# Side-chain replacements in a minibinder against a YbaB/EbfC family protein

A site that mixes hydrophobic side chains with exposed backbone and charged groups poses a chemical problem: a binder must cover the nonpolar surface without depriving the polar atoms of partners. The YbaB/EbfC family nucleoid-associated protein from Saccharopolyspora presents such a site, spread over strands, loops and helices, to a helical minibinder of 90 residues. All structures and effects on binding described here come from a prediction model, not from experiments.

Target sequence: MSSMDEIELVLEEIEQKLTVAKERGQSLVSERITEALDGDLGAIVVNGYGQLVDITLERANLRYTNESALGQQIVQTLQRAEERATAVQQQAQNSWR

Starting binder: MKKKEKKKITYEEVMESVKLAMSEEEGALEIQIKRIEEAVKEGLPQKAKIGLLILKFLGPEKGVSKETIEKLEKMVKKLQEKEIKEKAKQ

The two are predicted to dock like this:
Amino acid sequence: MSSMDEIELVLEEIEQKLTVAKERGQSLVSERITEALDGDLGAIVVNGYGQLVDITLERANLRYTNESALGQQIVQTLQRAEERATAVQQQAQNSWR
Amino acid sequence: MKKKEKKKITYEEVMESVKLAMSEEEGALEIQIKRIEEAVKEGLPQKAKIGLLILKFLGPEKGVSKETIEKLEKMVKKLQEKEIKEKAKQ
Repeated sequence: MSSMDEIELVLEEIEQKLTVAKERGQSLVSERITEALDGDLGAIVVNGYGQLVDITLERANLRYTNESALGQQIVQTLQRAEERATAVQQQAQNSWR
Repeated sequence: MKKKEKKKITYEEVMESVKLAMSEEEGALEIQIKRIEEAVKEGLPQKAKIGLLILKFLGPEKGVSKETIEKLEKMVKKLQEKEIKEKAKQ
């Protein structure tokens, strides 16, 4: 095998690893993890990096919910969503071989 | 480190945002808007985003303009995009 053939193999391997890394990052940004607030109050969405994407609230159910209950549910639901995002990130790393 | 602690959304931060957005007191929504702007200035994307989303859902019924919401959305989006780029480098 010539040294030009060896160089081509190394360059192909590097290019493949760069493509996989780019696709993994794009997958994490595109990932949507949805966790429901208790009491049918709505839902929270984060991406695979754990960044907050959206909160939706059920207006009909908010009329009977006090500030303390709503705030507590938002915090608890965010914590669950962030834990799932961490799991997604770990799965992406484990496929990195 | 204290920066790690500031990046987490605390119960107190969420509760203050909900309180201000649900308040009927004059000036409460202006205080919430300023809190979002300060979070952006401090580089705290999660704090800025949660405050914005609560304001966006609860604020229009209390007279928050669409223009104000759109301005804050652009500020927070820019901050989140910067954070994504930094995470993608790792």

The binder's helix 1 lies along the target helix that carries Glu67, Leu70, Ile74 and Val75. Its helix 3 follows the target from Gly50 to Leu62, and its helix 4 meets target Val29, Tyr49, Gln51 and Leu52. Each mutant is made from, and compared with, the current lead, which at first is the starting binder. Replacements are always in the binder.

## Phe57Leu

The Phe57Leu mutant is predicted to bind about as tightly as the starting binder, which remains the current lead. From helix 3, the phenylalanine touches target Leu57, Arg59 and Leu62. The smaller leucine rests against target Ile55 and Leu57 and keeps the backbone hydrogen bond to Arg59, so one hydrophobic contact may make up for another.

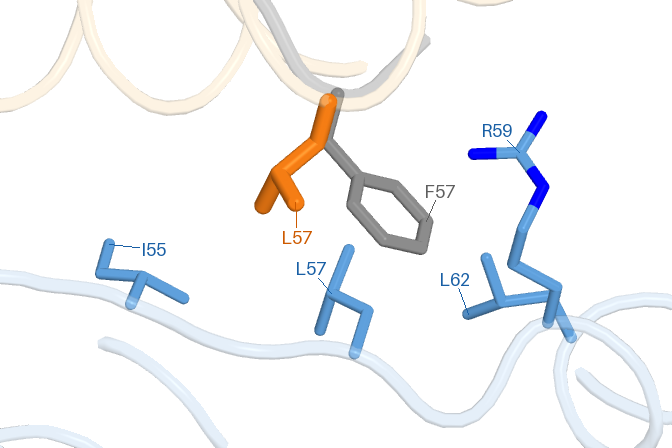
Phe57Leu, with the old side chain in gray, the new one in orange and target Ile55, Leu57, Arg59 and Leu62 in blue. Each close-up shows one of several predicted models, with close polar atoms joined by dashes; the discussion ignores those that don't recur across predictions.

## Leu53Arg

Leu53Arg is predicted to diminish binding and is not kept. The leucine, in helix 3, lies against target Leu52, Asp54 and Ile55. The mutant cannot be placed reliably, so its contacts are unknown, but a long, charged side chain plausibly fits poorly beside the target's leucine and isoleucine.

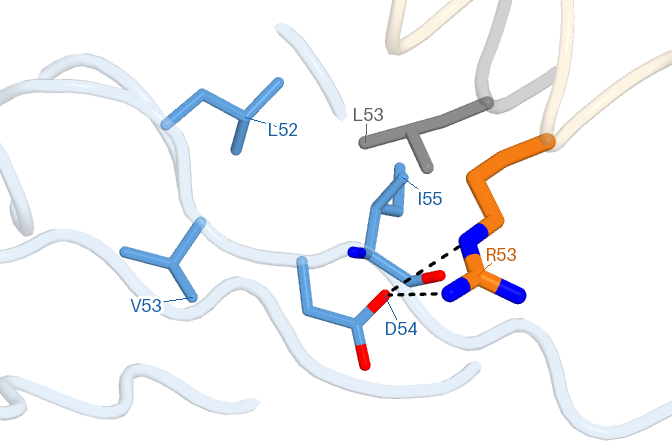
Leu53Arg with target Leu52, Val53, Asp54 and Ile55.

## Phe57His

With Phe57His, predicted binding is essentially unchanged, and the current lead stands. The more polar ring trades contact with target Arg59 and Leu62 for Ile55 and Thr56, and the backbone hydrogen bond to Arg59 disappears. Binder Leu58 gains contact with target Leu57, while binder Gln46 loses its hold on target Gly50 and Gln51. These shifts appear to cancel.

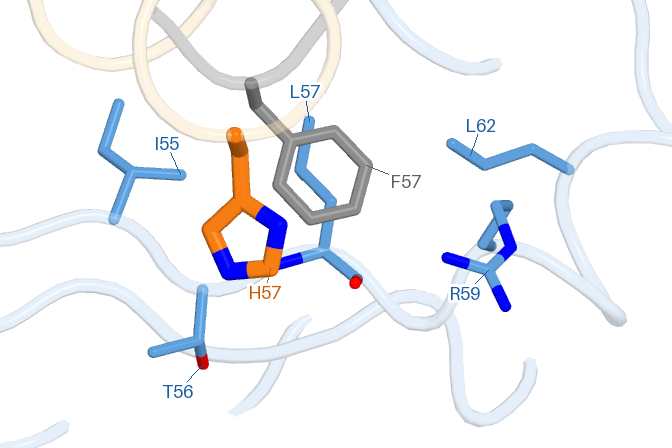
Phe57His with target Ile55, Thr56, Leu57, Arg59 and Leu62.

## Phe57Tyr

Phe57Tyr makes little difference to predicted binding and is set aside. The hydroxyl-bearing ring lies against target Thr56 and Leu57 and no longer reaches Leu62, while the backbone still bonds to target Arg59. The exact seating of phenylalanine seems dispensable.

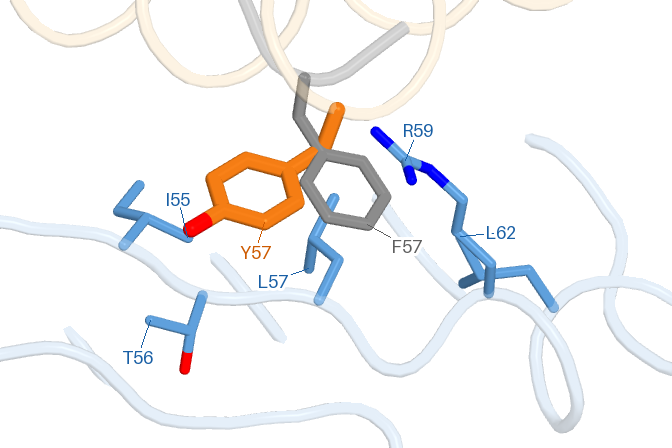
Phe57Tyr beside target Ile55, Thr56, Leu57, Arg59 and Leu62.

## Glu61Gln

The Glu61Gln mutant is predicted to bind much like the current lead, which is retained. The glutamate, in the loop after helix 3, forms a salt bridge with target Arg59, whereas neutral glutamine only grazes it. Binder Gln46 also loses its hydrogen bond to target Gly50. The salt bridge seems to add little, perhaps because water competes for both charges.

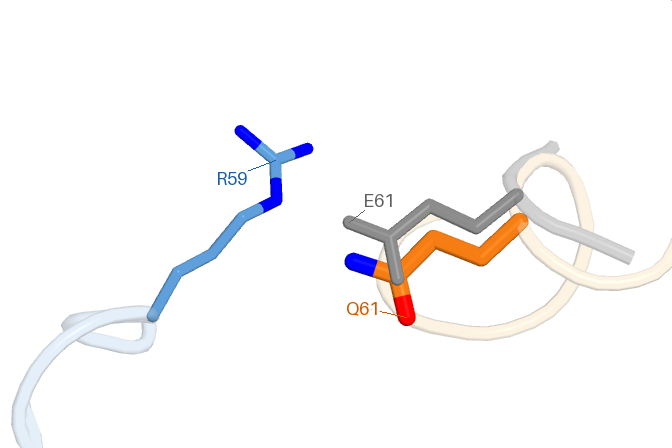
Glu61Gln with target Arg59.

## Lys87Leu

Lys87Leu is predicted to boost binding, and this mutant becomes the current lead. Both side chains reach from helix 4 to target Tyr49, so no new partner explains the gain. Leucine probably offers the aromatic ring a better nonpolar surface, with no charge to keep hydrated and less flexibility to lose.

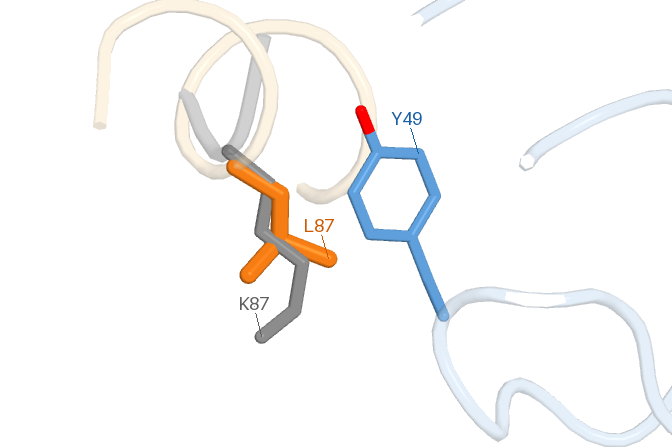
Lys87Leu with target Tyr49.

## Lys49Arg

The Lys49Arg mutant is predicted to bind more weakly, so lysine stays. In helix 3, the lysine lies across target Leu52 and Val53. Arginine keeps the Leu52 contact but meets Val53 through a hydrogen bond to its backbone, and binder Phe57 loses target Leu62. The broad guanidinium group may disturb the fit by more than the new bond repays.

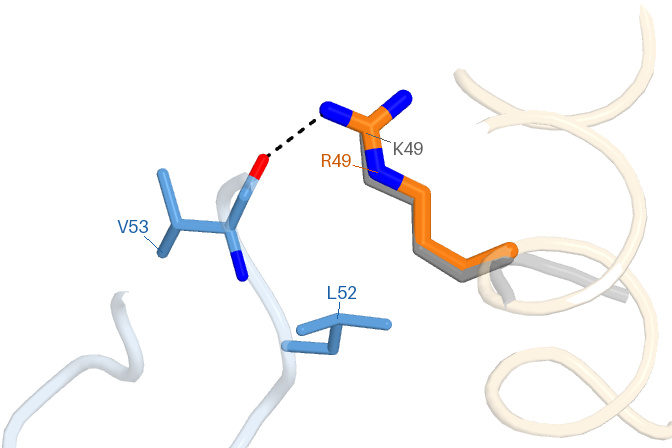
Lys49Arg with target Leu52 and Val53.

## Phe57Gln

With Phe57Gln, the binder is predicted to bind more tightly, and the replacement joins Lys87Leu in the current lead. Glutamine gives up the ring's contacts with target Arg59 and Leu62, lies along Ile55, Thr56 and Leu57, and hydrogen-bonds to the backbone of Ile55 and Leu57. The backbone bond to target Arg59 persists, and binder Leu58 gains contact with target Leu57. An amide can both donate and accept hydrogen bonds, which may suit this exposed strand.

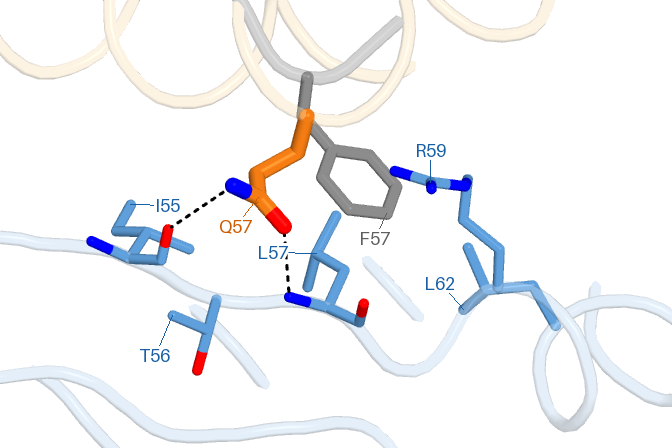
Phe57Gln with target Ile55, Thr56, Leu57, Arg59 and Leu62.

## Tyr11Ile

Predicted binding holds steady with Tyr11Ile, which is not carried forward. Either side chain reaches from helix 1 to target Val75, suggesting that this contact needs no aromatic ring. Binder Gln80 and Glu83 gain interactions with target Gln51, while binder Ile9 and Gln46 lose contacts and binder Gln57 loses its hydrogen bond to target Ile55.

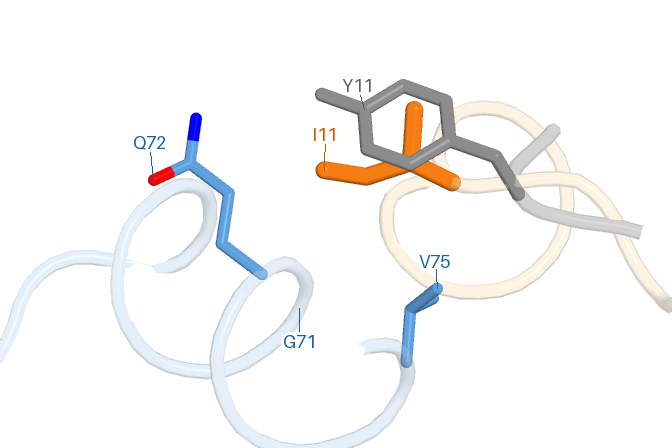
Tyr11Ile with target Gly71, Gln72 and Val75.

## Val18Leu/Leu53Arg/Glu83Asp/Leu87Phe

The Val18Leu/Leu53Arg/Glu83Asp/Leu87Phe mutant is predicted to bind far more weakly and is dropped. In the current lead, Val18 touches target Glu67 and Leu70, Leu53 covers target Leu52, Asp54 and Ile55, Glu83 bonds to target Gln51, and Leu87 meets target Tyr49 and Gln51. No dependable model of the mutant complex emerges. Leu53Arg, already unfavorable alone, probably contributes, but the loss cannot be divided among the replacements.

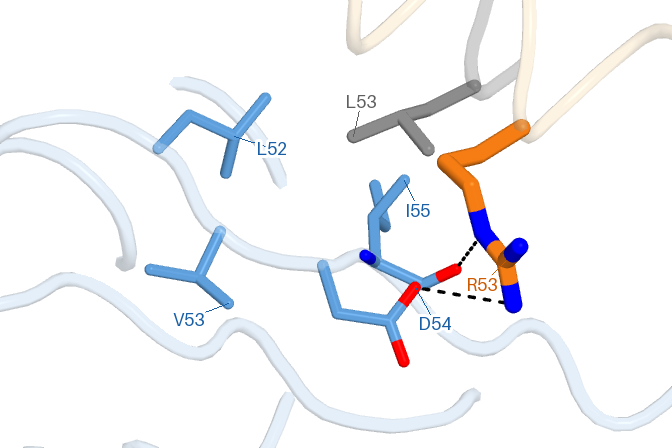
Leu53Arg in the combined mutant, with target Leu52, Val53, Asp54 and Ile55.

## Leu53Arg alongside Gln57 and Leu87

Made alone in the current lead, Leu53Arg is predicted to diminish binding, and leucine is retained. Here the arginine can be placed: it forms a salt bridge with target Asp54, bonds to the backbone of Val53 and still touches Ile55, but loses the leucine's contact with Leu52. Among other shifts, binder Lys49 leaves target Val53. The new polar interactions apparently cannot replace the lost hydrophobic cover.

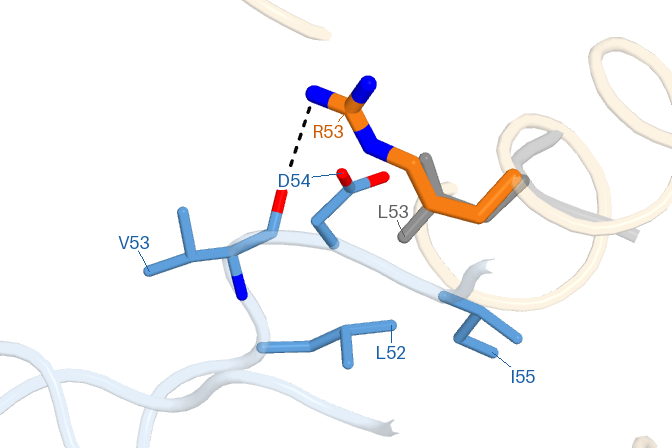
Leu53Arg beside target Leu52, Val53, Asp54 and Ile55.

## Gln80Met

Gln80Met leaves predicted binding about the same and is not adopted. The glutamine, in helix 4, hydrogen-bonds to the backbone of target Leu52, whereas methionine merely brushes Gln51 and Leu52. The bond from binder Gln57 to target Ile55 also disappears, so neither bond appears essential.

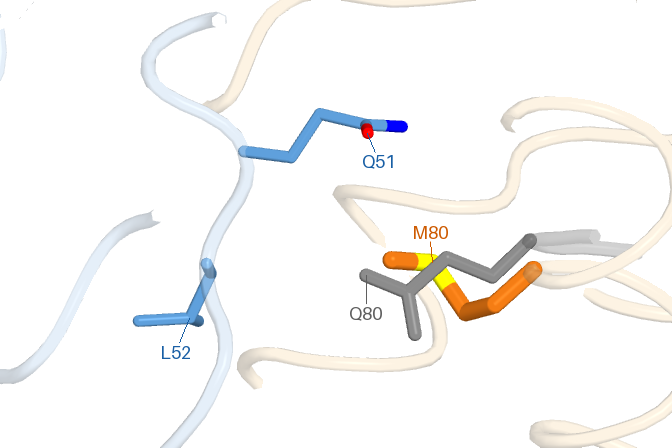
Gln80Met with target Gln51 and Leu52.

## Lys49Leu

The Lys49Leu mutant is predicted to bind about as tightly as the current lead and does not replace it. Like lysine, leucine rests on target Leu52 and Val53, which suggests that lysine serves here through its hydrocarbon chain more than its charge. Binder Gln46 gains contact with target Leu52, while binder Gln57 and Gln80 lose hydrogen bonds to target Ile55 and Leu52, respectively.

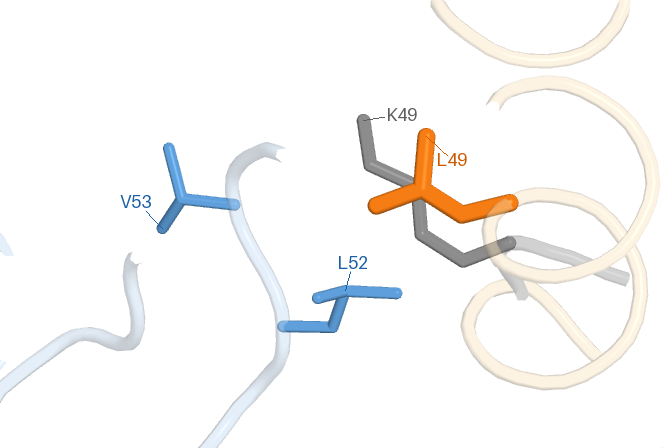
Lys49Leu with target Leu52 and Val53.

## Lys49Phe

With Lys49Phe, the binder is predicted to bind more weakly, and the current lead stands. The ring keeps the lysine's partners, target Leu52 and Val53. Binder Leu87 gains a backbone hydrogen bond to target Tyr49, and binder Gln57 loses its bond to target Ile55. These contacts do not explain the loss, although the results with arginine and leucine suggest limited room for a broad, flat group.

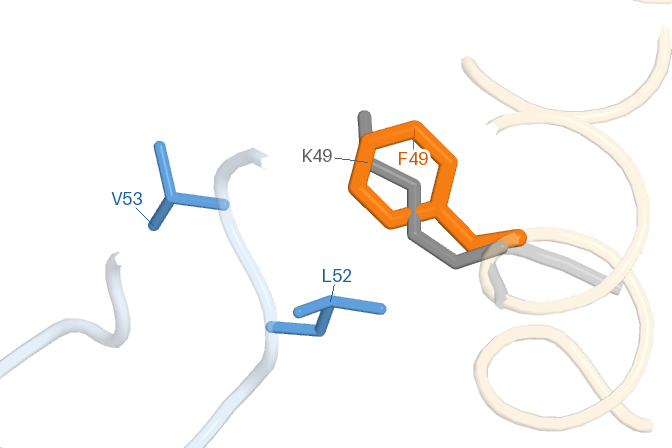
Lys49Phe with target Leu52 and Val53.

## Glu61Lys/Glu83Asp/Leu87Tyr/Ala88Leu

Together, Glu61Lys/Glu83Asp/Leu87Tyr/Ala88Leu have little net effect on predicted binding, and none is kept. Lys61 forfeits the salt bridge with target Arg59. In helix 4, Asp83 preserves the hydrogen bond to target Gln51, and Tyr87 preserves contact with target Tyr49 and Gln51. Leu88 reaches target Gly25 and Val29, where alanine only skimmed Tyr49. Gains may offset losses, or each effect may be small.

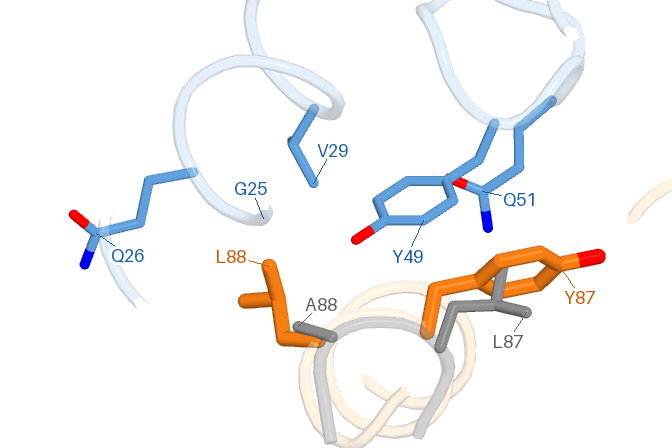
Leu87Tyr and Ala88Leu with target Gly25, Gln26, Val29, Tyr49 and Gln51.

## Lys6Ile/Ile9Val/Gln57Phe/Leu58Phe

Lys6Ile/Ile9Val/Gln57Phe/Leu58Phe is predicted to boost binding, and all four replacements pass into the current lead. In the binder's N-terminal loop, Ile6 settles against target Tyr49 and Gly50, where lysine had no lasting partner, while the shorter Val9 nearly loses touch with target Leu78. In helix 3, the restored Phe57 gives up the amide's hydrogen bonds and regains target Leu62. Phe58 touches target Leu57, Leu62 and Leu70, whereas leucine reached Leu57 and Arg59. Wider hydrophobic coverage is a plausible cause, but no single replacement can be credited.

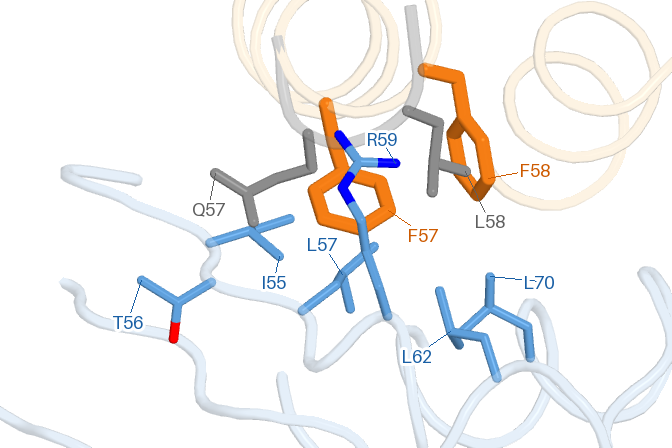
Gln57Phe and Leu58Phe with target Ile55, Thr56, Leu57, Arg59, Leu62 and Leu70.

## Val18Asn

No appreciable change in binding is predicted for Val18Asn, so valine stays. Asparagine keeps this helix 1 position against target Glu67 and Leu70 and adds a hydrogen bond to the Glu67 backbone, while binder Tyr11, Val14 and Met15 shift their contacts. The bond may just compensate for placing a polar group beside a leucine.

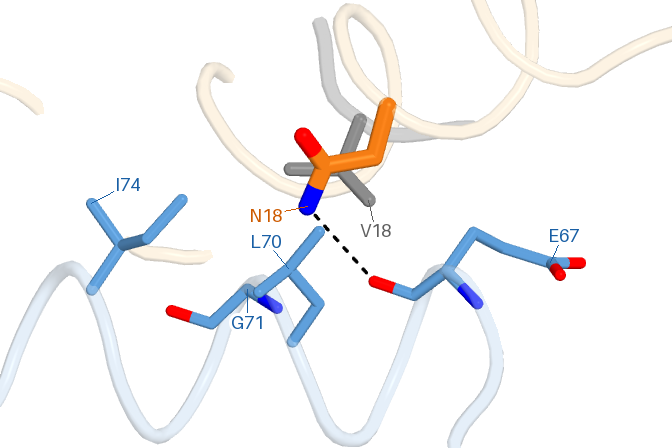
Val18Asn with target Glu67, Leu70, Gly71 and Ile74.

## Phe57Glu

The Phe57Glu mutant is predicted to match the current lead in binding, and phenylalanine is retained. Glutamate loses the ring's contacts with target Arg59 and Leu62 but still touches target Leu57 and now hydrogen-bonds to its backbone. The binder's own backbone stays bonded to target Arg59, with no salt bridge evident. Polar and nonpolar contacts seem able to substitute for each other here.

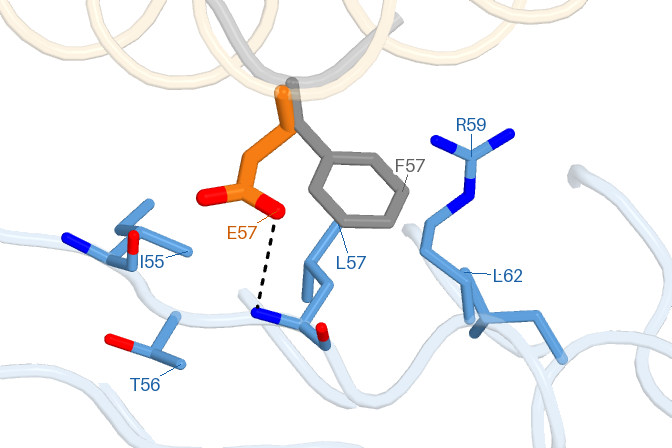
Phe57Glu with target Ile55, Thr56, Leu57, Arg59 and Leu62.

## Lys6Ile/Ile9Val/Leu58Phe/Lys87Leu in the whole complex

The best design of the series differs from the starting binder by Lys6Ile/Ile9Val/Leu58Phe/Lys87Leu, position 57 having returned to phenylalanine. It is predicted to bind far more tightly than the start, and its interface is modelled with confidence.

Final binder: MKKKEIKKVTYEEVMESVKLAMSEEEGALEIQIKRIEEAVKEGLPQKAKIGLLILKFFGPEKGVSKETIEKLEKMVKKLQEKEIKELAKQ

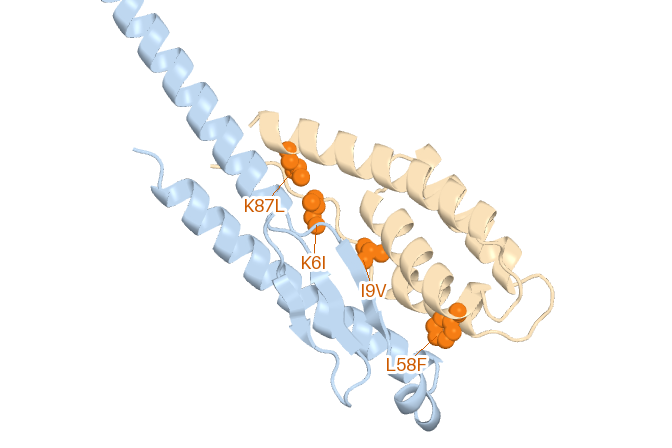
The final complex, with the target in pale blue, the binder in pale orange and the side chains that differ from the start as orange spheres.

## What this target wants from a binder

The predictions favor a hydrophobic face on helix 3, with Ile50 and Leu53 covering target Leu52 and Ile55, and they prefer leucine to lysine at binder position 87, against target Tyr49. Binder Phe58, among target Leu57, Leu62 and Leu70, and binder Ile6, beside target Tyr49, extend this coverage, although they are supported only as part of a combination. Helix 1 adds contacts along the target helix, tolerating isoleucine at position 11 and asparagine at 18.

Polar needs appear looser. Binder Gln46, Gln80 and Glu83 hydrogen-bond to the target loop from Gly50 to Leu52, yet the Gln80 bond, like the salt bridge from binder Glu61, can go at little predicted cost. Binder position 57 accepts varied side chains, with glutamine favored over phenylalanine when its neighbor is Leu58.

At binder position 49, the predictions favor lysine or leucine lying across target Leu52 and Val53. The replacements to avoid are arginine or phenylalanine there, and arginine at position 53, where even a modelled salt bridge does not make up for the loss of leucine.